# Antibody variants against a CPXCG motif-containing cysteine-rich protein

The starting design is an antibody Fv that sits across the strands and an adjoining loop of its target, a CPXCG motif-containing cysteine-rich protein. All structures and shifts in binding described here come from computation, not experiment.

Target sequence: MSEPERFVDIACPYCGEWITLALDLTGGDQHYIEDCQVCCKPISVGVQWDEQGEAQVRARGQNDA

Starting design: VH: QVELVQSGAEVKKPGESLKISCKGSGYTFTEYIIGWVRQAPGKGLEWMGEIDVFDSKTEYSPSFQGQVTISADKSISTAYLQWSSLKASDTAMYYCARLSLIYGSGSYWGQGTLVTVSS VL: DIALTQPASVSGSPGQSITISCTGTSSDVGMYVLVSWYQQHPGKAPKLMIHENSFRKTGVSNRFSGSKSGNTASLTISGLQAEDEADYYCSSRVRPRNYIVFGGGTKLTVL

Predicted complex (target, then binder):
């Protein structure tokens, strides 16, 4: 039975609160915007699947550096 | 094919400086975290700190804050652990590991660098 | 201080199952804190066995399983073999300081 989603916790780059993301296991490497459920600011989410099938997730603010 | 190769064993005297290295290959070095772990002879594993290579942000264990410097050179895919003044109590095996971004699990480890500090 | 407590040693006979516990000292190792397990043979680097409480790293025998309930994570080794004799460490990131902590380690002896 395959799981279409996997949940991970990340720290919001703006407010520092831990939030839960649902990762789409069917989509491969992804980049998208997710609003923080606490402070409502837009988080740039990067998801990259490594050689062992583990999702590596990075959350960033919408800044230019 | 992911591989972490550490610099060779060191024999030093108290007060000397030291910089040991950990070169990553087989993956995009700038997308991951490199952590440093100490193991004193006959003792357990201790997390010393880490560097997120993407932005060079470091985190240190309270036990090691101010005692070592963790850094990286992106151009040669290498992370470093550095002491300005070694103590005899720094005698240990030092490992680098590639850590998962969120959970800090170490899927790949270097072979270790033995550092011996004695008069 | 945040700590992960493991028994200093456990032992078992070939073919038996054993469980190694890893207990946090506070609720910050509770529901959302994911535990990793490492095996270390003498003179070797640690080897990741289990991550995210229960996921085996690719290539790890299904004799190794992990679970977590409340503040306690468990590593279970079934069908114990001589090669399983090693030191085992749990680890986790700890909130709010985001440090990584290792347990003190458990020496597994196969009798």
């Amino acid at each position: 039975m395959s799981e279409p989603e996997r949940f991970v916790d990340i720290a919001c780059p703006y407010c520092g609160e831990w939030i839960t993301l649902a990762l789409d296991l069917t989509g491969g490497d992804q980049h998208y915007i997710e609003d923080c459920q606490v402070c409502c600011k837009p988080i740039s989410v990067g998801v990259q699947w490594d050689e062992q099938g583990e999702a590596q997730v990075r959350a960033r603010g919408q800044n230019d550096a | 094919q992911v591989e972490l190769v550490q610099s060779g064993a060191e024999v030093k005297k108290p007060g000397e400086s030291l910089k040991i290295s950990c070169k990553g290959s087989g993956y995009t070095f700038t997308e991951y975290i490199i952590g440093w772990v100490r193991q004193a002879p006959g003792k357990g594993l201790e997390w010393m700190g880490e560097i997120d290579v993407f932005d060079s942000k470091t985190e240190y264990s309270p036990s090691f804050q101010g005692q070592v410097t963790i850094s990286a050179d992106k151009s040669i895919s290498t992370a470093y652990l550095q002491w300005s003044s070694l103590k005899a109590s720094d005698t240990a095996m030092y490992y680098c590991a590639r850590l998962s971004l969120i959970y800090g699990s170490g899927s790949y480890w270097g072979q270790g660098t033995l550092v011996t500090v004695s008069s | 201080d945040i700590a992960l407590t493991q028994p200093a040693s456990v032992s078992g006979s070939p073919g038996q199952s054993i469980t190694i516990s890893c207990t946090g000292t506070s609720s910050d190792v509770g529901m959302y804190v994911l535990v990793s397990w490492y095996q270390q043979h003498p003179g070797k680097a640690p080897k990741l066995m289990i991550h995210e409480n229960s996921f085996r790293k690719t290539g790890v025998s299904n004799r190794f399983s992990g679970s977590k309930s409340g503040n306690t994570a468990s590593l279970t080794i079934s069908g114990l073999q001589a090669e399983d004799e090693a030191d085992y460490y749990c680890s986790s990131r700890v909130r709010p300081r985001n440090y990584i902590v290792f347990g003190g380690g458990t020496k597994l002896t196969v009798l």

Numbering runs sequentially along each chain. In CDR-H3, heavy-chain Arg98 pairs with target Asp50 and Glu51, Leu101 lies along target Gln56 and Arg58, and Ile102 and Tyr103 cover target Val8. Further salt bridges join heavy-chain Asp52 to target Arg58, light-chain Glu52 to target Arg6, and light-chain Arg95 to target Asp9.

Each mutant is compared with the parent sequence, the best design so far, and replaces it only if predicted to bind better.

## Heavy-chain Arg98Thr and light-chain Tyr32Met

For heavy-chain Arg98Thr with light-chain Tyr32Met, the predicted binding verdict is unfavorable. The mutant cannot be placed reliably on the target. Short, neutral threonine cannot reproduce the salt bridges to target Asp50 and Glu51, whereas the tyrosine has no steady contact to lose. This suggests the arginine matters, though the changes are not separated.

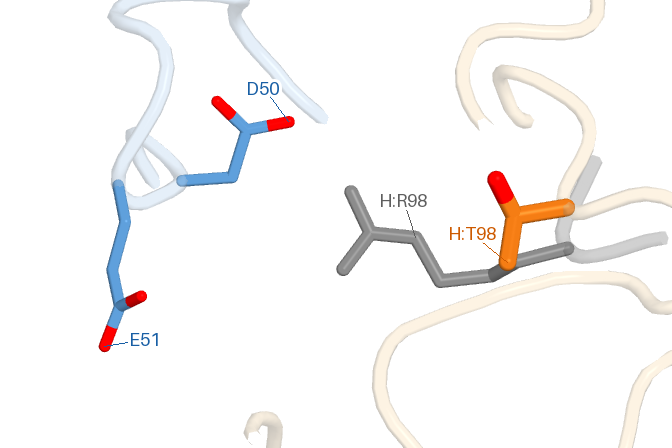
Heavy-chain Arg98Thr near target Asp50 and Glu51, with the old side chain gray, the new one orange and target residues blue. The close-ups each come from a single predicted structure, whose polar contacts are dashed; the discussion ignores those that don't recur across predictions.

## Light-chain Leu34Tyr

The affinity of light-chain Leu34Tyr is estimated to be close to that of the parent sequence. Leucine makes no consistent contact from this CDR-L1 position, while tyrosine hydrogen-bonds to target Asp9. The bond may only repay the cost of displacing water, and leucine stays.

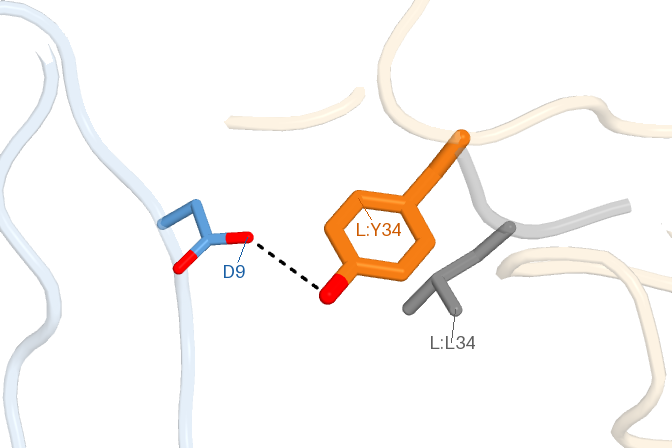
Light-chain Leu34Tyr beside target Asp9.

## Heavy-chain Tyr103Gly and light-chain His51Tyr

Heavy-chain Tyr103Gly with light-chain His51Tyr is expected to leave the antibody about equally potent at binding. Glycine gives up the contact with target Val8, while the new framework tyrosine rests against target Glu54 much as histidine does. The effects may be small or may cancel; neither change is kept.

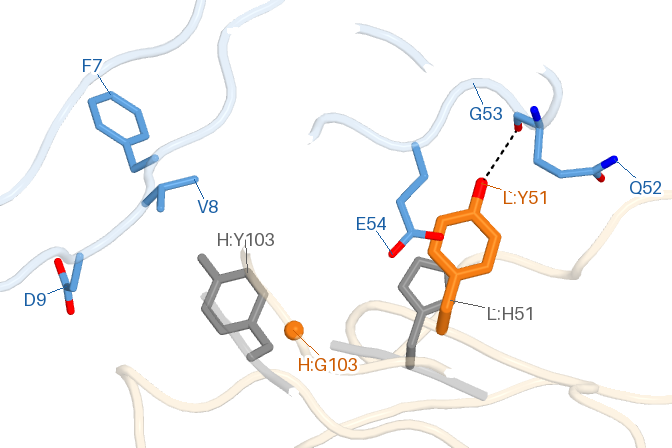
Light-chain His51Tyr and heavy-chain Tyr103Gly among target residues including Val8 and Glu54.

## Heavy-chain Ser100Leu and Leu101Lys

The heavy-chain Ser100Leu and Leu101Lys mutant is classified by prediction as affinity-reducing. In the parent sequence, Ser100 grazes target Glu54 and Gln56, while Leu101 lies against Gln56 and Arg58, with a backbone hydrogen bond to the former. No dependable pose emerges for the mutant, so repulsion between lysine and target Arg58 is only a possibility.

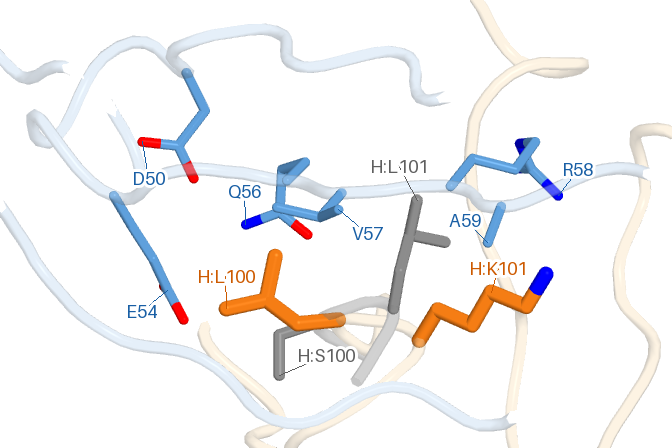
Heavy-chain Ser100Leu and Leu101Lys laid onto the earlier design's pose, near target Glu54, Gln56 and Arg58.

## Heavy-chain Ser100Gly and light-chain Lys57Arg

The computed verdict on heavy-chain Ser100Gly with light-chain Lys57Arg is favorable. Glycine retains only a faint contact with target Gln56, and arginine, like lysine, just reaches target Gln52. These contacts do not explain the gain. Both changes enter the parent sequence.

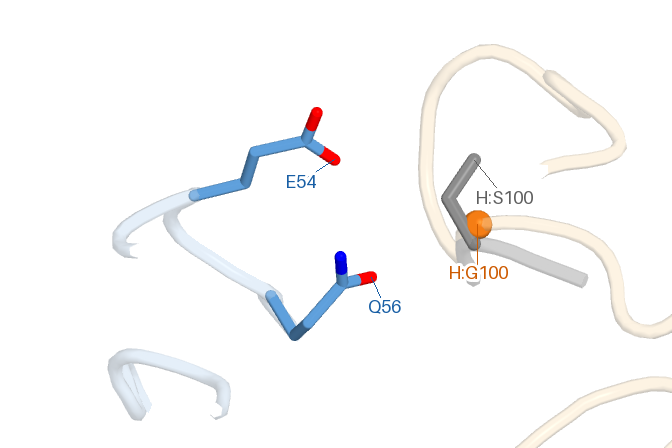
Heavy-chain Ser100Gly beside target Glu54 and Gln56.

## Heavy-chain Leu101Gln

Heavy-chain Leu101Gln has a lower estimated affinity than the parent sequence. Leucine's backbone hydrogen bond to target Gln56 and its close fit against Gln56 and Arg58 give way to glancing contacts with target Val57 and Arg58. A nonpolar side chain probably suits the hydrocarbon stems of these long polar residues, steadying the backbone for its bond.

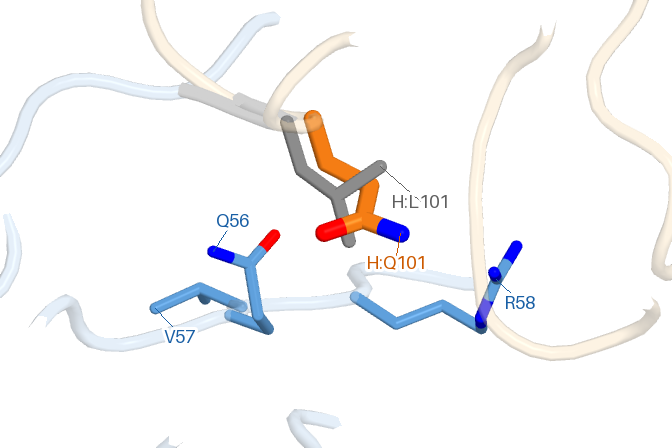
Heavy-chain Leu101Gln with target Gln56, Val57 and Arg58.

## Heavy-chain Arg98Lys

Heavy-chain Arg98Lys is predicted to make the antibody a less potent binder. Arginine forms a salt bridge with target Glu51 in the parent sequence, while the mutant's placement is uncertain. Charge alone seems insufficient: arginine's flat guanidinium group offers a hydrogen-bonding geometry that lysine cannot copy.

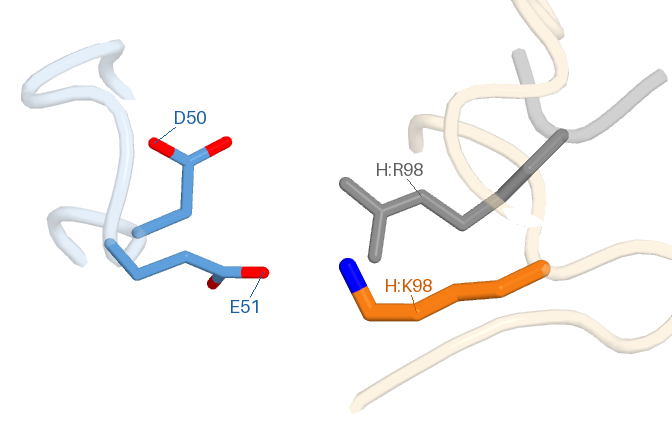
Heavy-chain Arg98Lys near target Asp50 and Glu51.

## Light-chain Pro96Arg

Modelling classes light-chain Pro96Arg as affinity-enhancing. Proline in CDR-L3 merely brushes target Trp18. Arginine lies against target Asp9 and Trp18, forming a salt bridge with Asp9, a backbone hydrogen bond with Trp18 and a hydrogen bond with Thr20. Its reach and charge appear well suited to this acidic and aromatic patch. Light-chain Arg95 leaves target Trp18, and light-chain Leu34 now meets target Arg6. The change is kept.

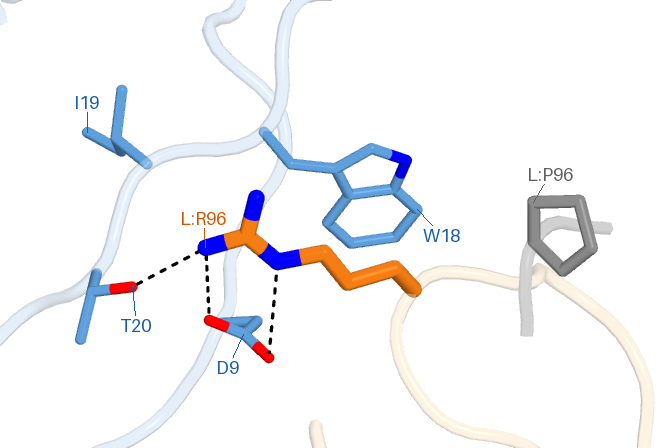
Light-chain Pro96Arg with target Asp9, Trp18 and Thr20, the old binder laid onto the new pose.

## Heavy-chain Tyr103Ile and Ser107Ala

For heavy-chain Tyr103Ile with Ser107Ala, the predicted verdict is unfavorable. Position 103 trades target Val8 for Glu54, and alanine skims target Gln52 where serine has no stable partner. A nonpolar group beside a carboxylate may be a poor match, but either change could be responsible.

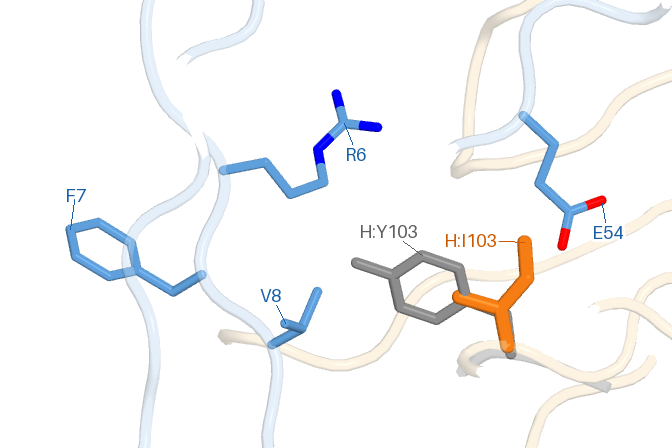
Heavy-chain Tyr103Ile with target Arg6, Phe7, Val8 and Glu54.

## Light-chain Phe55Arg

The affinity of light-chain Phe55Arg is estimated to exceed that of the parent sequence. Phenylalanine in CDR-L2 scarcely reaches target Arg6, whereas arginine hydrogen-bonds to the backbone of target Gln52 and rests on Gly53. Light-chain His51 also gains a hydrogen bond to target Glu54. A flexible donor plausibly suits this exposed backbone better than an aromatic ring, and the change is carried forward.

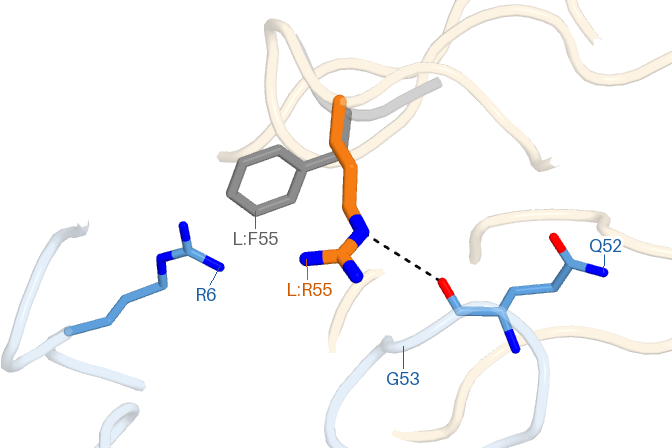
Light-chain Phe55Arg with target Arg6, Gln52 and Gly53.

## Heavy-chain Gly100Leu and light-chain Ile100Ala

Heavy-chain Gly100Leu with light-chain Ile100Ala is expected to weaken binding. Leucine makes only marginal contact with target Asp50 and Gln56, and the light-chain position has no steady contact in either form. The pose shifts: among other rearrangements, heavy-chain Phe54 leaves target Arg58 and light-chain Arg55 approaches the like-charged target Arg6. Either change could underlie this movement.

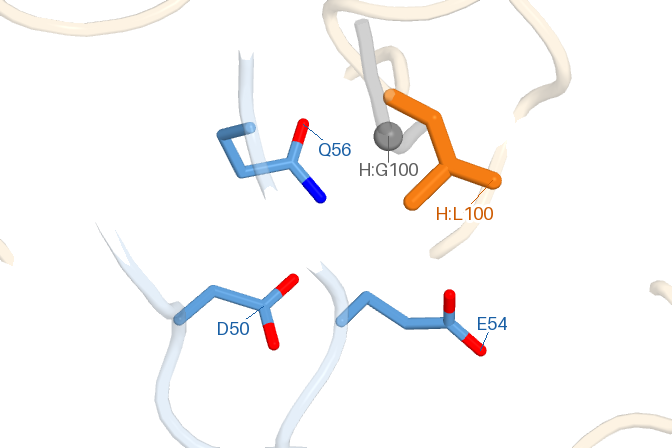
Heavy-chain Gly100Leu with target Asp50, Glu54 and Gln56.

## Heavy-chain Glu31Ser and light-chain Thr58Ser

Heavy-chain Glu31Ser with light-chain Thr58Ser is computed to be affinity-neutral. The heavy-chain serine turns a slight contact with target Arg58 into a backbone hydrogen bond, while the light-chain serine loses threonine's hydrogen bonding to target Gln52. Gain and loss may balance, and the parent sequence stands.

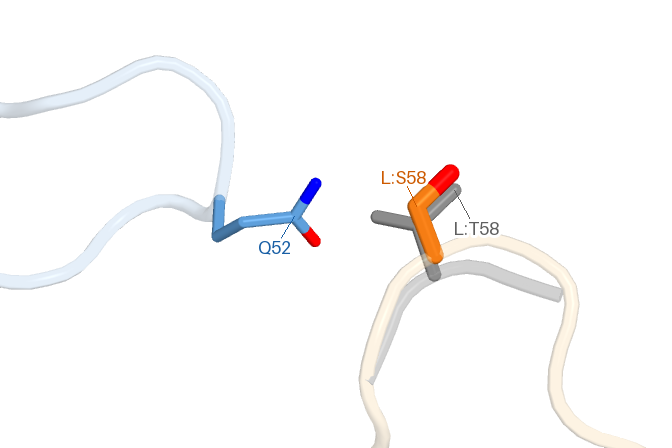
Light-chain Thr58Ser beside target Gln52.

## Heavy-chain Gly100His and light-chain Leu34Tyr

For heavy-chain Gly100His with light-chain Leu34Tyr, the modelled verdict is favorable. Histidine fits against target Glu54 and Gln56, which glycine hardly reaches, and hydrogen-bonds to the backbone of target Ala55. Tyrosine preserves leucine's contact with target Arg6 and adds a bond to the backbone of target Phe7.

Neighboring hydrogen bonds rearrange: heavy-chain Tyr103 engages target Arg6, and heavy-chain Ser107 takes over at target Glu54. Since Leu34Tyr alone appears neutral in an earlier background, histidine or the combination may be responsible. Both changes are kept.

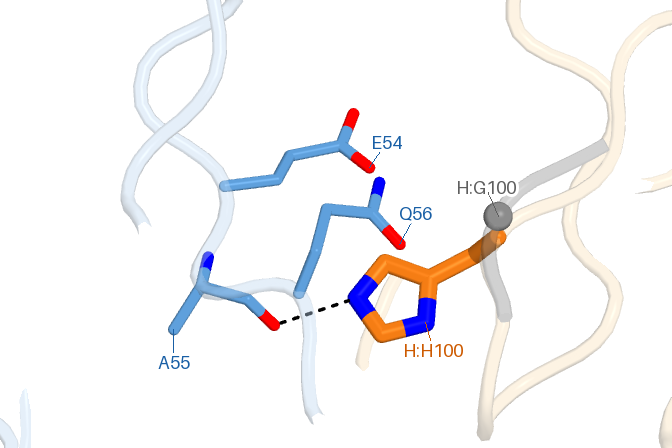
Heavy-chain Gly100His with target Glu54, Ala55 and Gln56.

## Light-chain Arg95Asn

The affinity of light-chain Arg95Asn is estimated to be far below that of the parent sequence. The salt bridge to target Asp9 disappears, and asparagine instead touches and hydrogen-bonds to target Trp18. Heavy-chain contacts with target Val8, Glu54 and Arg60 are also lost, suggesting that the bridge helps position the whole Fv.

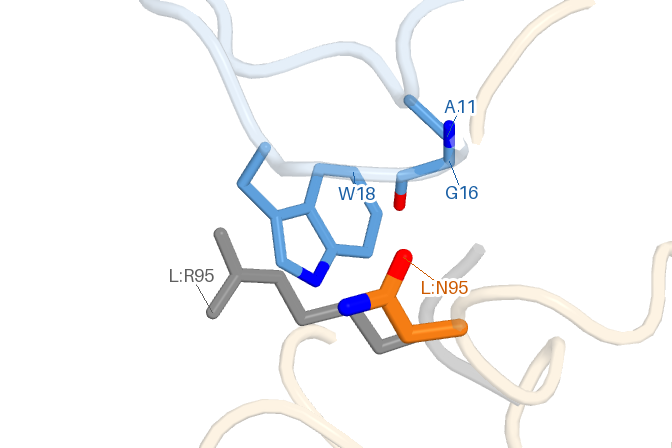
Light-chain Arg95Asn with target Ala11, Gly16 and Trp18, the old binder laid onto the new pose.

## Heavy-chain Phe54Tyr and light-chain Arg95Asp

Heavy-chain Phe54Tyr with light-chain Arg95Asp is predicted to make binding far weaker. Tyrosine in CDR-H2 keeps the contact with target Arg58 but loses Arg60. Aspartate cannot pair with the like-charged target Asp9 and turns to Trp18. The resemblance to Arg95Asn points to the missing salt bridge, although tyrosine's share is unknown.

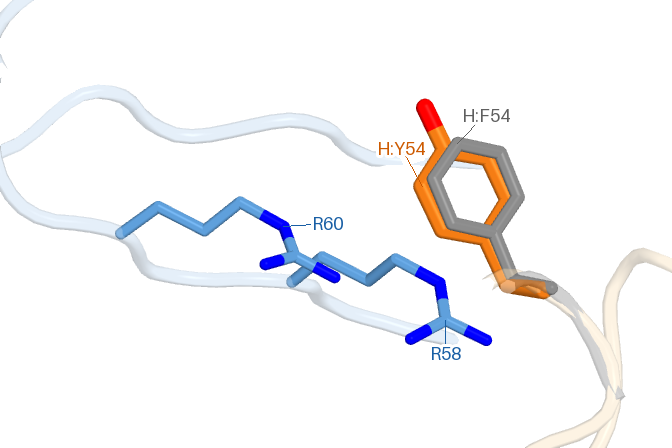
Heavy-chain Phe54Tyr with target Arg58 and Arg60, the old binder laid onto the new pose.

## Heavy-chain Tyr103Asn and light-chain Tyr34His

Heavy-chain Tyr103Asn with light-chain Tyr34His is classified by prediction as strongly affinity-reducing. Asparagine loses the hydrogen bond to target Arg6 and the contact with Val8. Histidine still meets target Arg6 but no longer bonds to the Phe7 backbone. Shortening both side chains probably loosens the hold on this strand.

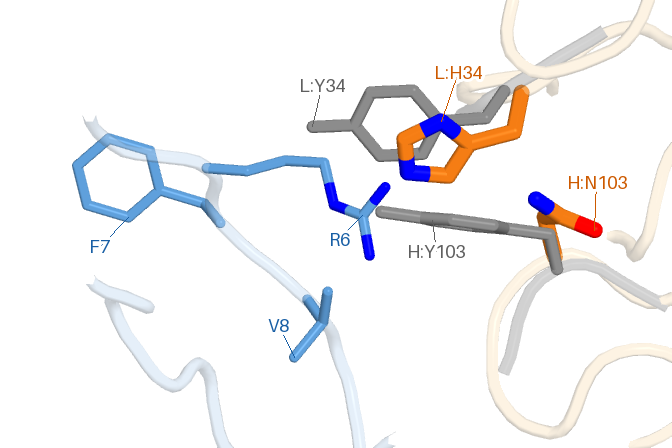
Light-chain Tyr34His and heavy-chain Tyr103Asn with target Arg6, Phe7 and Val8.

## Heavy-chain Thr30Trp and light-chain Tyr32Trp

The computed verdict on heavy-chain Thr30Trp with light-chain Tyr32Trp is strongly unfavorable. The heavy-chain position only grazes target Arg58 either way. Light-chain Tyr32 by now rests against target Phe7 and Thr20, and tryptophan holds neither contact. The larger ring may not fit, though its effect is not isolated.

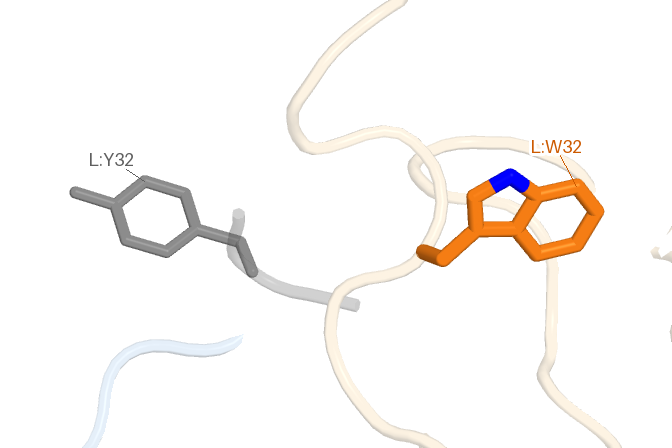
Light-chain Tyr32Trp, the old binder laid onto the new pose, with no target residue close enough to draw.

## What the target wants from a binder

The best design carries heavy-chain Ser100His and light-chain Leu34Tyr, Phe55Arg, Lys57Arg and Pro96Arg. It is predicted to bind far better than the starting design, with a confidently modelled interface.

Final design: VH: QVELVQSGAEVKKPGESLKISCKGSGYTFTEYIIGWVRQAPGKGLEWMGEIDVFDSKTEYSPSFQGQVTISADKSISTAYLQWSSLKASDTAMYYCARLHLIYGSGSYWGQGTLVTVSS VL: DIALTQPASVSGSPGQSITISCTGTSSDVGMYVYVSWYQQHPGKAPKLMIHENSRRRTGVSNRFSGSKSGNTASLTISGLQAEDEADYYCSSRVRRRNYIVFGGGTKLTVL

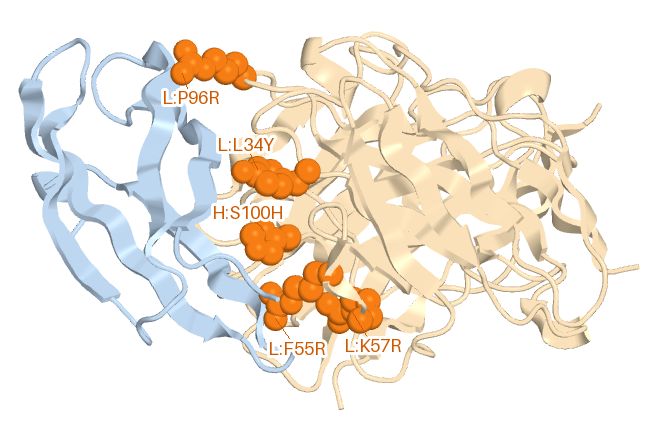
The final complex, with the target pale blue, the binder pale orange and side chains that differ from the start as orange spheres.

The predictions favor arginine at the acidic sites: heavy-chain position 98 against target Asp50 and Glu51, and light-chain positions 95 and 96 against target Asp9. Between them, they favor nonpolar heavy-chain Leu101 along target Gln56 and Arg58, with heavy-chain Ile102 and Tyr103 covering target Val8. Hydrogen-bonding side chains that reach the target backbone complete the preferred interface: light-chain Arg55, and heavy-chain His100 together with light-chain Tyr34.

They argue against replacing light-chain Arg95, substituting even lysine for heavy-chain Arg98, or making heavy-chain position 101 polar. Paired changes also cast doubt on leucine at heavy-chain 100, tryptophans at heavy-chain 30 and light-chain 32, and shortening both tyrosines beside target Arg6. An added hydrogen bond alone does not assure a predicted gain, particularly when it displaces a salt bridge.